A nanobody against an ABM domain-containing protein

A phenylalanine near the target's C-terminus marks this site, a helical surface where aromatic and small aliphatic side chains lie among acidic ones. The target is an ABM domain-containing protein from Pseudomonadota, possibly a single domain of it, and the binder is a nanobody.

Target sequence: MQSEQVYWVFTVTVDQMDKFTPLIPKLVAETEKEPGALQFEFNIADDQKTVDIFERYSDSKAALFHQAESFVPLSEEFFAVAKLTRWVIYGTPSDEFKKANADFHPIYMTRTDGFVR

Starting nanobody: QVQLVESGGGVVQTGDSLMLSCTVSGHTFSSYSAGWFRQTPRKQREFVAAITWDGVMAIYGNSVKGRFTVSRDNAKNMVYLRMNSLKPEDTAVYFCAVANASWYKLILPKYYDYWGQGTQVTVSS

A model of the two together, with the target as the first chain:
Amino acid sequence: MQSEQVYWVFTVTVDQMDKFTPLIPKLVAETEKEPGALQFEFNIADDQKTVDIFERYSDSKAALFHQAESFVPLSEEFFAVAKLTRWVIYGTPSDEFKKANADFHPIYMTRTDGFVR
Amino acid sequence: QVQLVESGGGVVQTGDSLMLSCTVSGHTFSSYSAGWFRQTPRKQREFVAAITWDGVMAIYGNSVKGRFTVSRDNAKNMVYLRMNSLKPEDTAVYFCAVANASWYKLILPKYYDYWGQGTQVTVSS
Repeated sequence: MQSEQVYWVFTVTVDQMDKFTPLIPKLVAETEKEPGALQFEFNIADDQKTVDIFERYSDSKAALFHQAESFVPLSEEFFAVAKLTRWVIYGTPSDEFKKANADFHPIYMTRTDGFVR
Repeated sequence: QVQLVESGGGVVQTGDSLMLSCTVSGHTFSSYSAGWFRQTPRKQREFVAAITWDGVMAIYGNSVKGRFTVSRDNAKNMVYLRMNSLKPEDTAVYFCAVANASWYKLILPKYYDYWGQGTQVTVSS
């Protein structure tokens, strides 16, 4: 249900784009298999170093599943070439999700007004 | 300090199931994440599965996904590995270990603080 969705922008600075670029199709292919992954997009800025990853999951359980199943196997290679600079999380993350990810220091935001169709 | 003892290993046939158990001594088990690794004489230690301290996340190596399930019982200080659809390639010494590390580090042996002695699993064709 849309009211349970968790979605975010995960922003990294990439040191070695030639080593980062091959990870993109690998992560996309694995994430596309997840029934709870609704959006998963890599966006490279004009500076060719800043990357925003837009992600949307059906609920916190689906987000945690994505982290465990698709991200962990590539996480060491990912963080070897990319540095997290900002993680802004929207929607309704569970307390369990917040606890699991506290060490990344994400910014949680609550919608005050607006709509999603 | 913290001691880990694996049990449940043995000789089984291809296609069989087996459950390994790991008893963890110590009052602080509930604050540790737990993992299973395996080793054969010819290969480096391979990550099998891990479960976070609160049981929220379970992580699996590619070779065991869909066949193995890791679980924990914090009240009993136990970690389990249910192994289904066993193959000869699963033959190894299986080790349990515990870590005070974030979930994305649990695939790496270097982040584990305490290790068991291992239990042999042999899968016959």

Structures and outcomes alike are in silico predictions from a model's assessment of the interface, not measurements. Numbering is sequential along each chain, with no antibody scheme applied. All mutations are in the nanobody, and each step is made on the running best and compared with it.

Step 1. Val56→Thr + Tyr104→Trp is strongly disfavored by the calculation. In the starting design, Val56 of CDR2 rests against the target's Glu96, while Tyr104 of CDR3 lies on the target's Phe79 and Phe104 and hydrogen-bonds through its backbone to Ser75. The variant cannot be placed reliably. Either the added hydroxyl or the larger ring could be responsible.

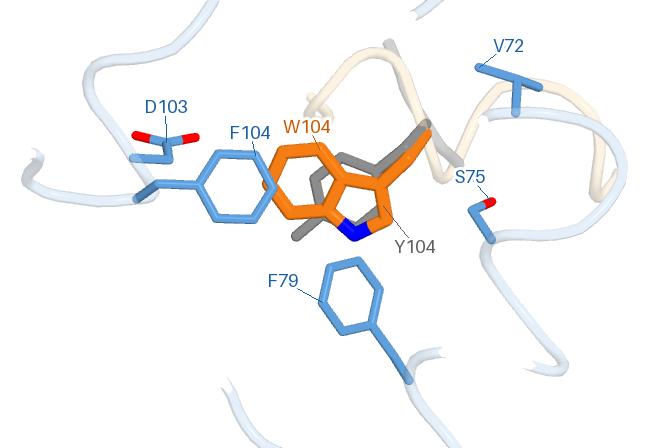
Tyr104→Trp beside the target's Ser75, Phe79 and Phe104, with the old side chain gray, the new one orange and target residues blue. Throughout, dashed lines are the polar contacts of just the one model drawn; the text counts only contacts that most of the models share.

Step 2. With Ser102→Trp + Trp103→Thr, the modelled interface deteriorates sharply, and no dependable pose remains. In CDR3, Ser102 hydrogen-bonds to the target's Asp103. Trp103 spans the target's Gln67, Phe71, Val72, Ala100 and Phe104, and hydrogen-bonds to the Ala100 backbone. Threonine could hardly cover that surface, so I suspect the lost indole, although the new bulk at 102 may also contribute.

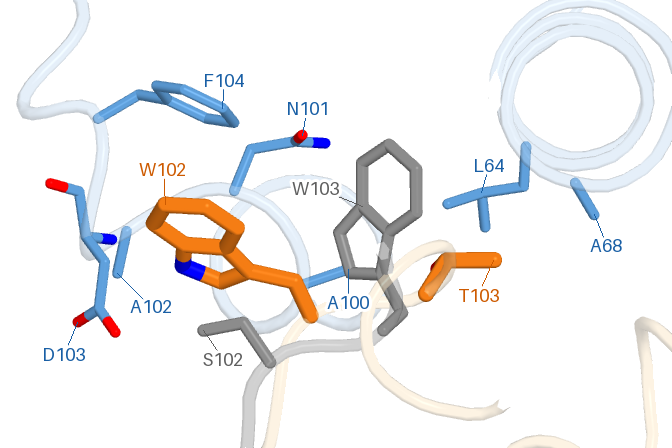
Ser102→Trp + Trp103→Thr, with target residues including Ala100, Asp103 and Phe104.

Step 3. Met57→Ile ranks far lower. Methionine at this CDR2 position lies across the target's Leu64, Gln67 and Ala68, whereas the isoleucine variant has no convincing placement. Both residues are hydrophobic, so shape is the likely issue: a long, flexible chain can follow a surface that a shorter, β-branched one cannot.

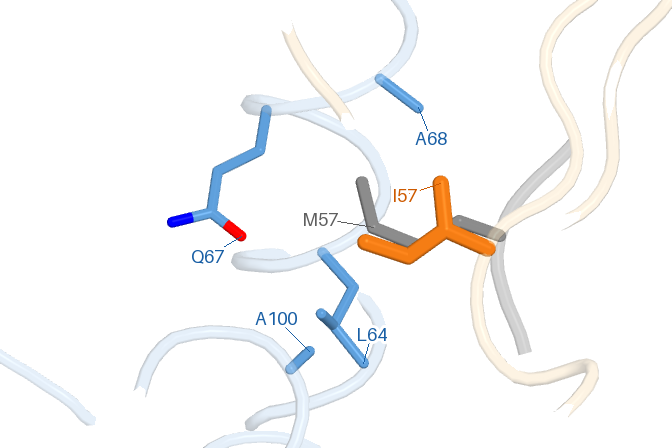
Met57→Ile with the target's Leu64, Gln67, Ala68 and Ala100.

Step 4. Ser102→Pro leaves predicted binding about the same. The serine's hydrogen bond to the target's Asp103 disappears, and proline makes no lasting contact in its place. That bond appears dispensable, perhaps because water can satisfy the aspartate equally well. The running best keeps serine.

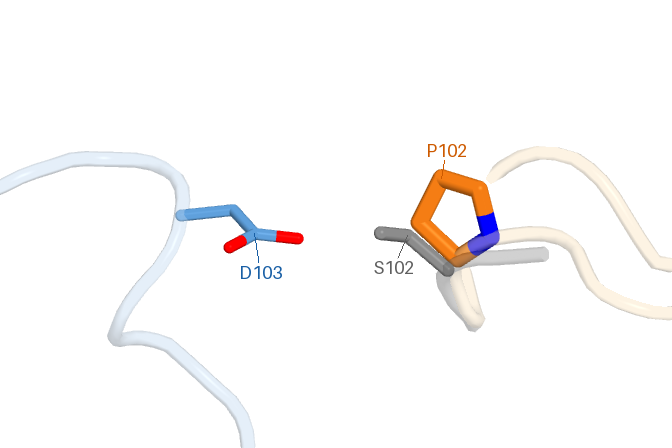
Ser102→Pro near the target's Asp103.

Step 5. Leu108→Pro ranks level with the running best. The CDR3 leucine leans on the target's Glu76, which proline only grazes. Elsewhere, the nanobody's Val56 reaches the target's Leu64, and Trp103 stops packing against Ala100. A hydrocarbon side chain next to this glutamate seems to contribute little. The mutation is not kept.

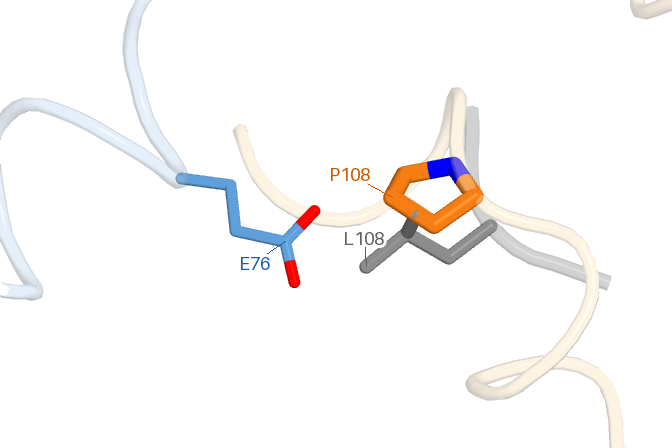
Leu108→Pro next to the target's Glu76.

Step 6. Ile59→Asp + Ile107→Val underperforms badly in silico. The two isoleucines, from CDR2 and CDR3 respectively, both press on the target's Val72, and Ile59 also covers Ala68. The variant has no trustworthy pose. A carboxylate against that nonpolar patch is plausibly costly, but its effect cannot be separated from the shortening at 107.

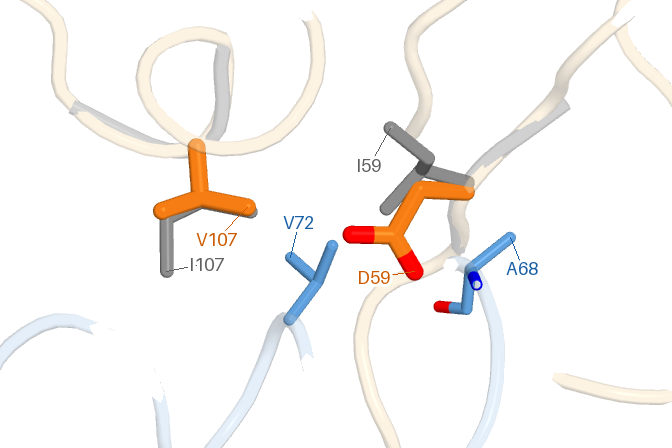
Ile59→Asp + Ile107→Val laid onto the earlier design's pose, with the target's Ala68 and Val72.

Step 7. The calculation disfavors Val56→Leu + Leu108→Trp. Leucine at 56 meets the target's Glu96 just as valine does. Tryptophan at 108 stays against the target's Glu76 and adds a hydrogen bond to it, while the nanobody's Trp103 loses its packing on Ala100. These contacts do not clearly explain the decline, and the starting design remains the running best.

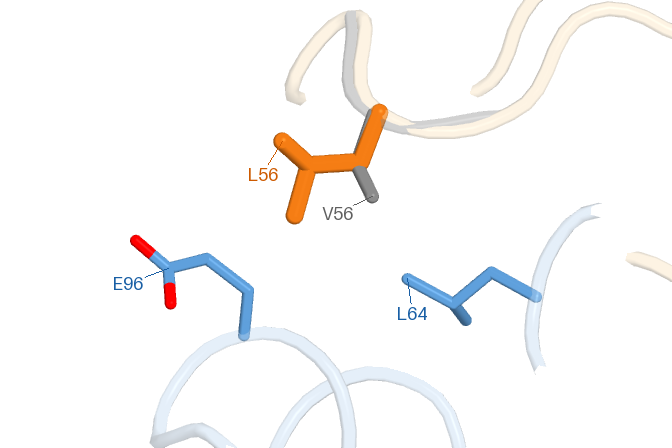
Val56→Leu with the target's Leu64 and Glu96.

Step 8. Val56→Ile + Ile107→Met is predicted to boost binding, and both mutations are carried forward. Ile56 keeps the target's Glu96 and also reaches Leu64, while Met107 extends beyond Val72 to Pro73. The nanobody's Tyr104 now lies against Ser75, though Trp103 eases off Ala100. Each new side chain covers more nonpolar surface, a reasonable explanation, but neither can take the credit alone.

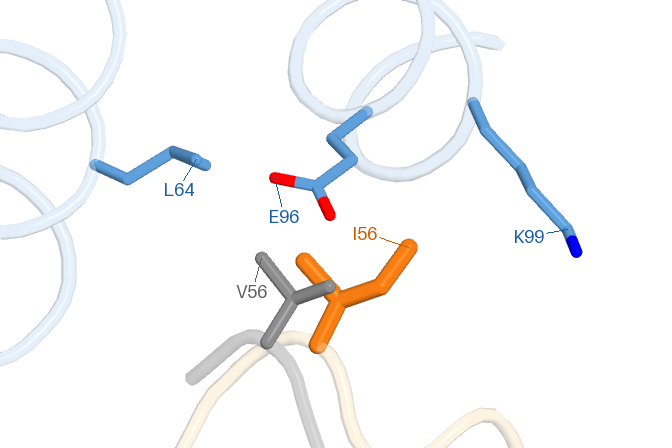
Val56→Ile with the target's Leu64, Glu96 and Lys99.

Step 9. Ile59→Thr is predicted to diminish binding greatly. Isoleucine's contact with the target's Ala68 and Val72 gives way to a complex that the model cannot settle. Threonine retains the β-branch but is shorter and carries a hydroxyl. Together with step 6, this suggests that the patch accepts polar groups poorly.

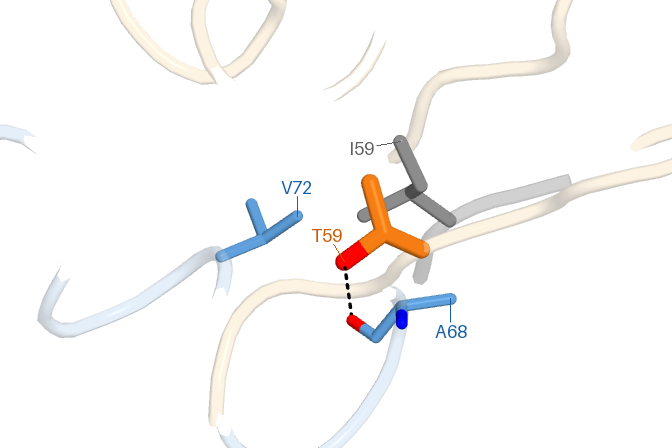
Ile59→Thr facing the target's Ala68 and Val72.

Step 10. Ile56→Phe ranks far below the running best. The ring still touches the target's Glu96 but loses Leu64, and the nanobody's Trp103 regains Ala100. A rigid aromatic probably fits this space less well than a compact aliphatic. The Trp103 contact with Ala100 is evidently a poor guide, since it returns here and is lost in step 8.

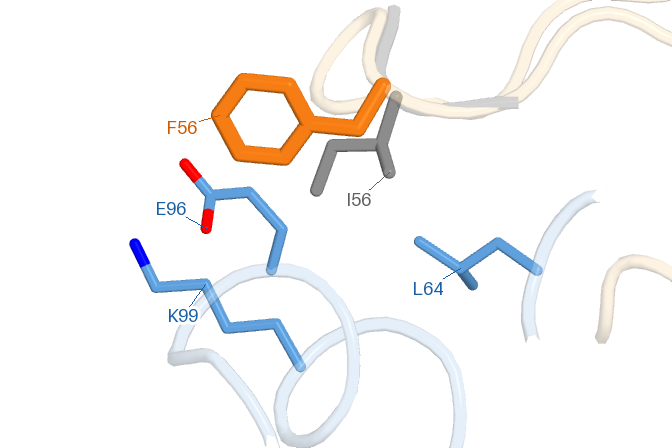
Ile56→Phe with the target's Leu64, Glu96 and Lys99.

Step 11. Ile59→Val underperforms in silico. Valine touches the same target residues, Ala68 and Val72, but with one carbon fewer it presumably fills the space less fully. The penalty is milder than for threonine, which is nearly the same size. Position 59 thus seems to need nonpolar character first and isoleucine's length second.

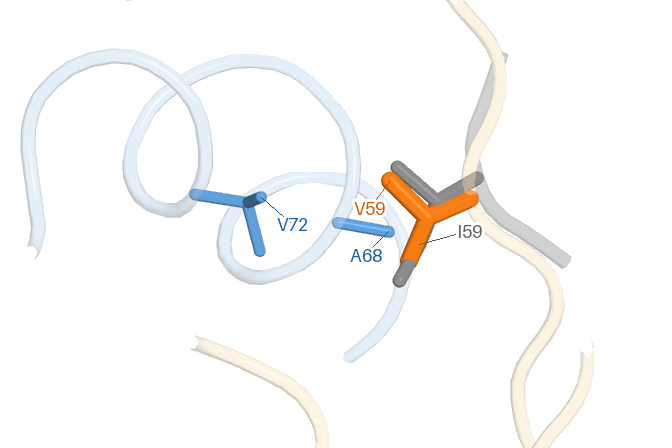
Ile59→Val against the target's Ala68 and Val72.

Step 12. The modelled interface deteriorates severely with Tyr104→Arg. Tyrosine contacts the target's Ser75, Phe79 and Phe104, with its backbone hydrogen-bonded to the serine, and the arginine variant finds no credible binding mode. Although arginine can stack on aromatic rings, its length or positive charge apparently does not suit this spot.

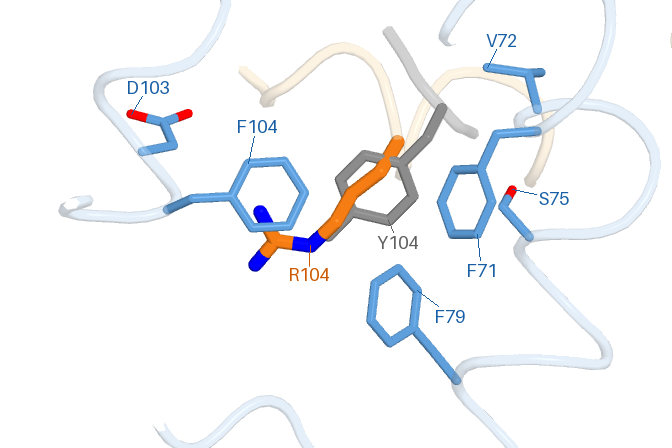
Tyr104→Arg among target residues including Ser75, Phe79 and Phe104.

Step 13. Leu108→Asn outperforms the running best in silico and replaces it. Asparagine stays against the target's Glu76 and hydrogen-bonds to it, while a salt bridge from the nanobody's Lys110 to that glutamate is lost. A small amide is a natural partner for a carboxylate. Tryptophan also forms a hydrogen bond in step 7, so size may matter too, though a second mutation clouds that comparison.

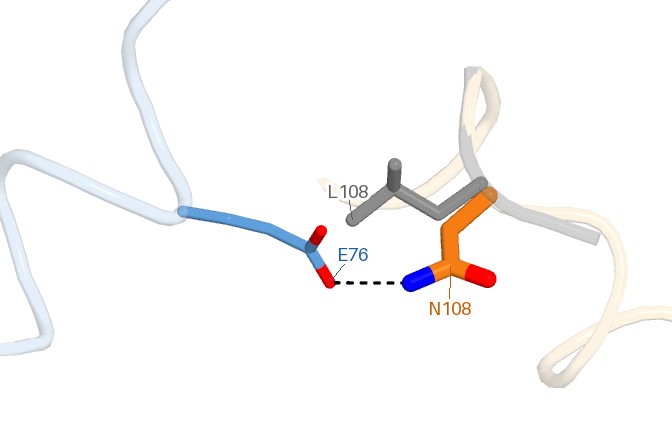
Leu108→Asn beside the target's Glu76.

Step 14. Asn108→Asp + Tyr111→Phe ranks lower. Aspartate gives up the hydrogen bond and sets a negative charge close to the target's Glu76. In CDR3, Tyr111 only brushes that glutamate, and phenylalanine makes no consistent contact. Repulsion is the likelier cause, although the missing tyrosine hydroxyl is not tested separately.

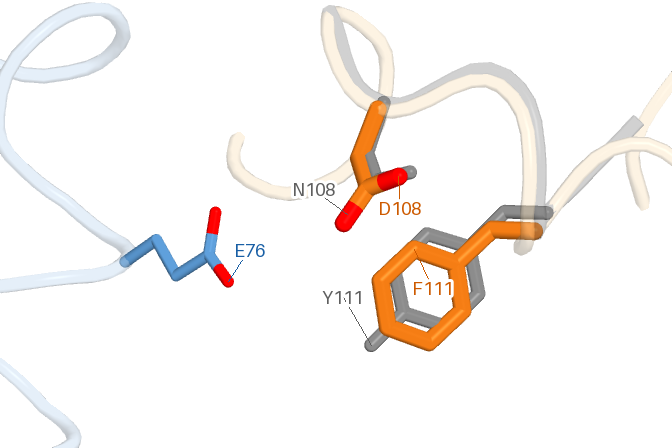
Asn108→Asp + Tyr111→Phe near the target's Glu76.

Step 15. Trp53→Asn + Tyr104→Asp is favored by the calculation and becomes the running best. In CDR2, Trp53 lies on the target's Lys99, whereas asparagine makes no persistent contact. Asp104 preserves the backbone hydrogen bond to the target's Ser75 and still meets Phe79 and Phe104, but no longer packs against the serine. The nanobody's Ile56 now reaches Lys99, and Trp103 gains a hydrogen bond to the target's Asn101. Removing two large rings may let the loops seat differently, but either mutation could drive the gain.

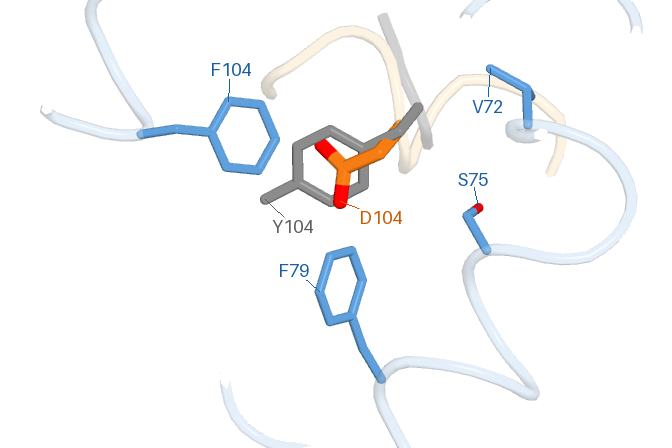
Tyr104→Asp with the target's Val72, Ser75, Phe79 and Phe104.

Step 16. Ala58→Met makes no appreciable difference to the ranking. Old and new side chains alike scarcely reach the target's Ala68. This CDR2 position probably points away from the interface, between the inward-facing Met57 and Ile59, so extra length finds nothing to cover. Alanine stays.

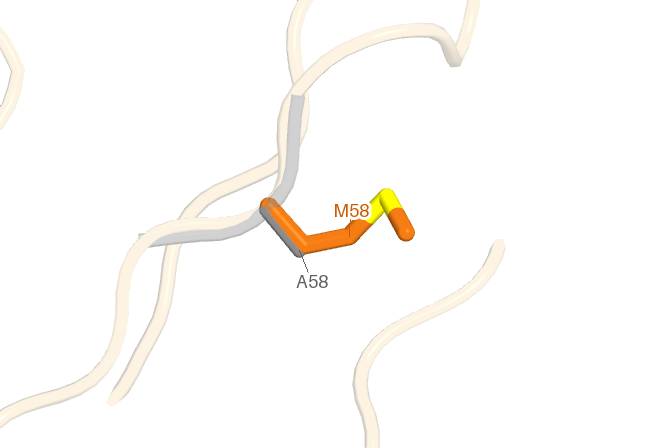
Ala58→Met, with no target residue close enough to be drawn.

Step 17. Ile56→Gly + Ser102→Arg is predicted to diminish binding. Isoleucine contacts the target's Leu64, Glu96 and Lys99, while glycine only skims the first two, and the nanobody's Asp54 also loses its contact with Lys99. Arg102 lies against the target's Asp103 and Phe104, which serine hardly reaches by this stage. The lost CDR2 packing may outweigh that addition, though arginine could itself be unhelpful.

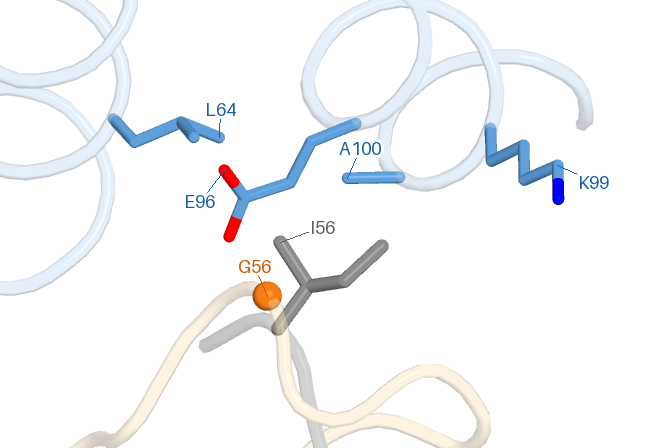
Ile56→Gly with the target's Leu64, Glu96, Lys99 and Ala100.

The best design overall comes from step 15 and carries Trp53→Asn + Val56→Ile + Tyr104→Asp + Ile107→Met + Leu108→Asn. It ranks far above the starting nanobody, and its interface is predicted with confidence.

Final nanobody: QVQLVESGGGVVQTGDSLMLSCTVSGHTFSSYSAGWFRQTPRKQREFVAAITNDGIMAIYGNSVKGRFTVSRDNAKNMVYLRMNSLKPEDTAVYFCAVANASWDKLMNPKYYDYWGQGTQVTVSS

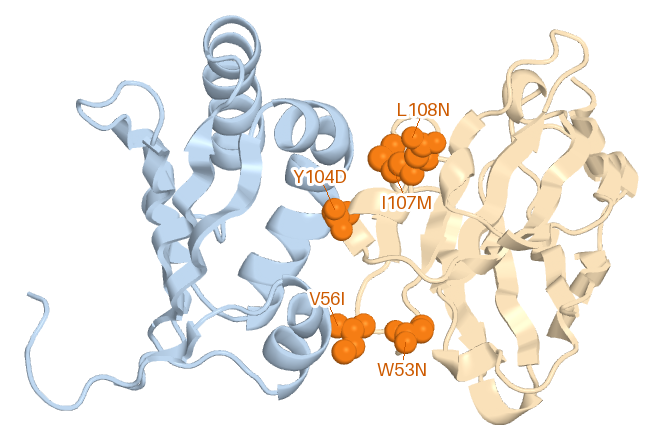
The whole final complex, with the target pale blue, the nanobody pale orange and side chains that differ from the start as orange spheres.

The predictions favor closely fitted nonpolar side chains over the middle of this site. The nanobody's Trp103 has the broadest reach, touching the target's Gln67, Phe71, Val72 and Phe104 and hydrogen-bonding to Asn101 and the Ala100 backbone, although it is never mutated alone. The clearest preferences are for flexible methionine at 57, over the target's Leu64, Gln67 and Ala68, and isoleucine at 59, over Ala68 and Val72. Isoleucine at 56 and methionine at 107, favored as a pair, extend the coverage toward the target's Leu64 and Pro73.

Around that center, the predictions favor a small, neutral hydrogen-bond donor at 108 for the target's Glu76. The framework's Lys65 keeps an untested salt bridge to the target's Glu69. Nanobody position 104 hydrogen-bonds to Ser75 through its backbone and needs no ring, at least when aspartate there accompanies Asn53. Positions 58 and 102 tolerate methionine and proline, respectively, without gain. The choices to avoid are isoleucine at 57, polar or shorter residues at 59, phenylalanine at 56, arginine at 104 and, probably, a negative charge facing the target's Glu76.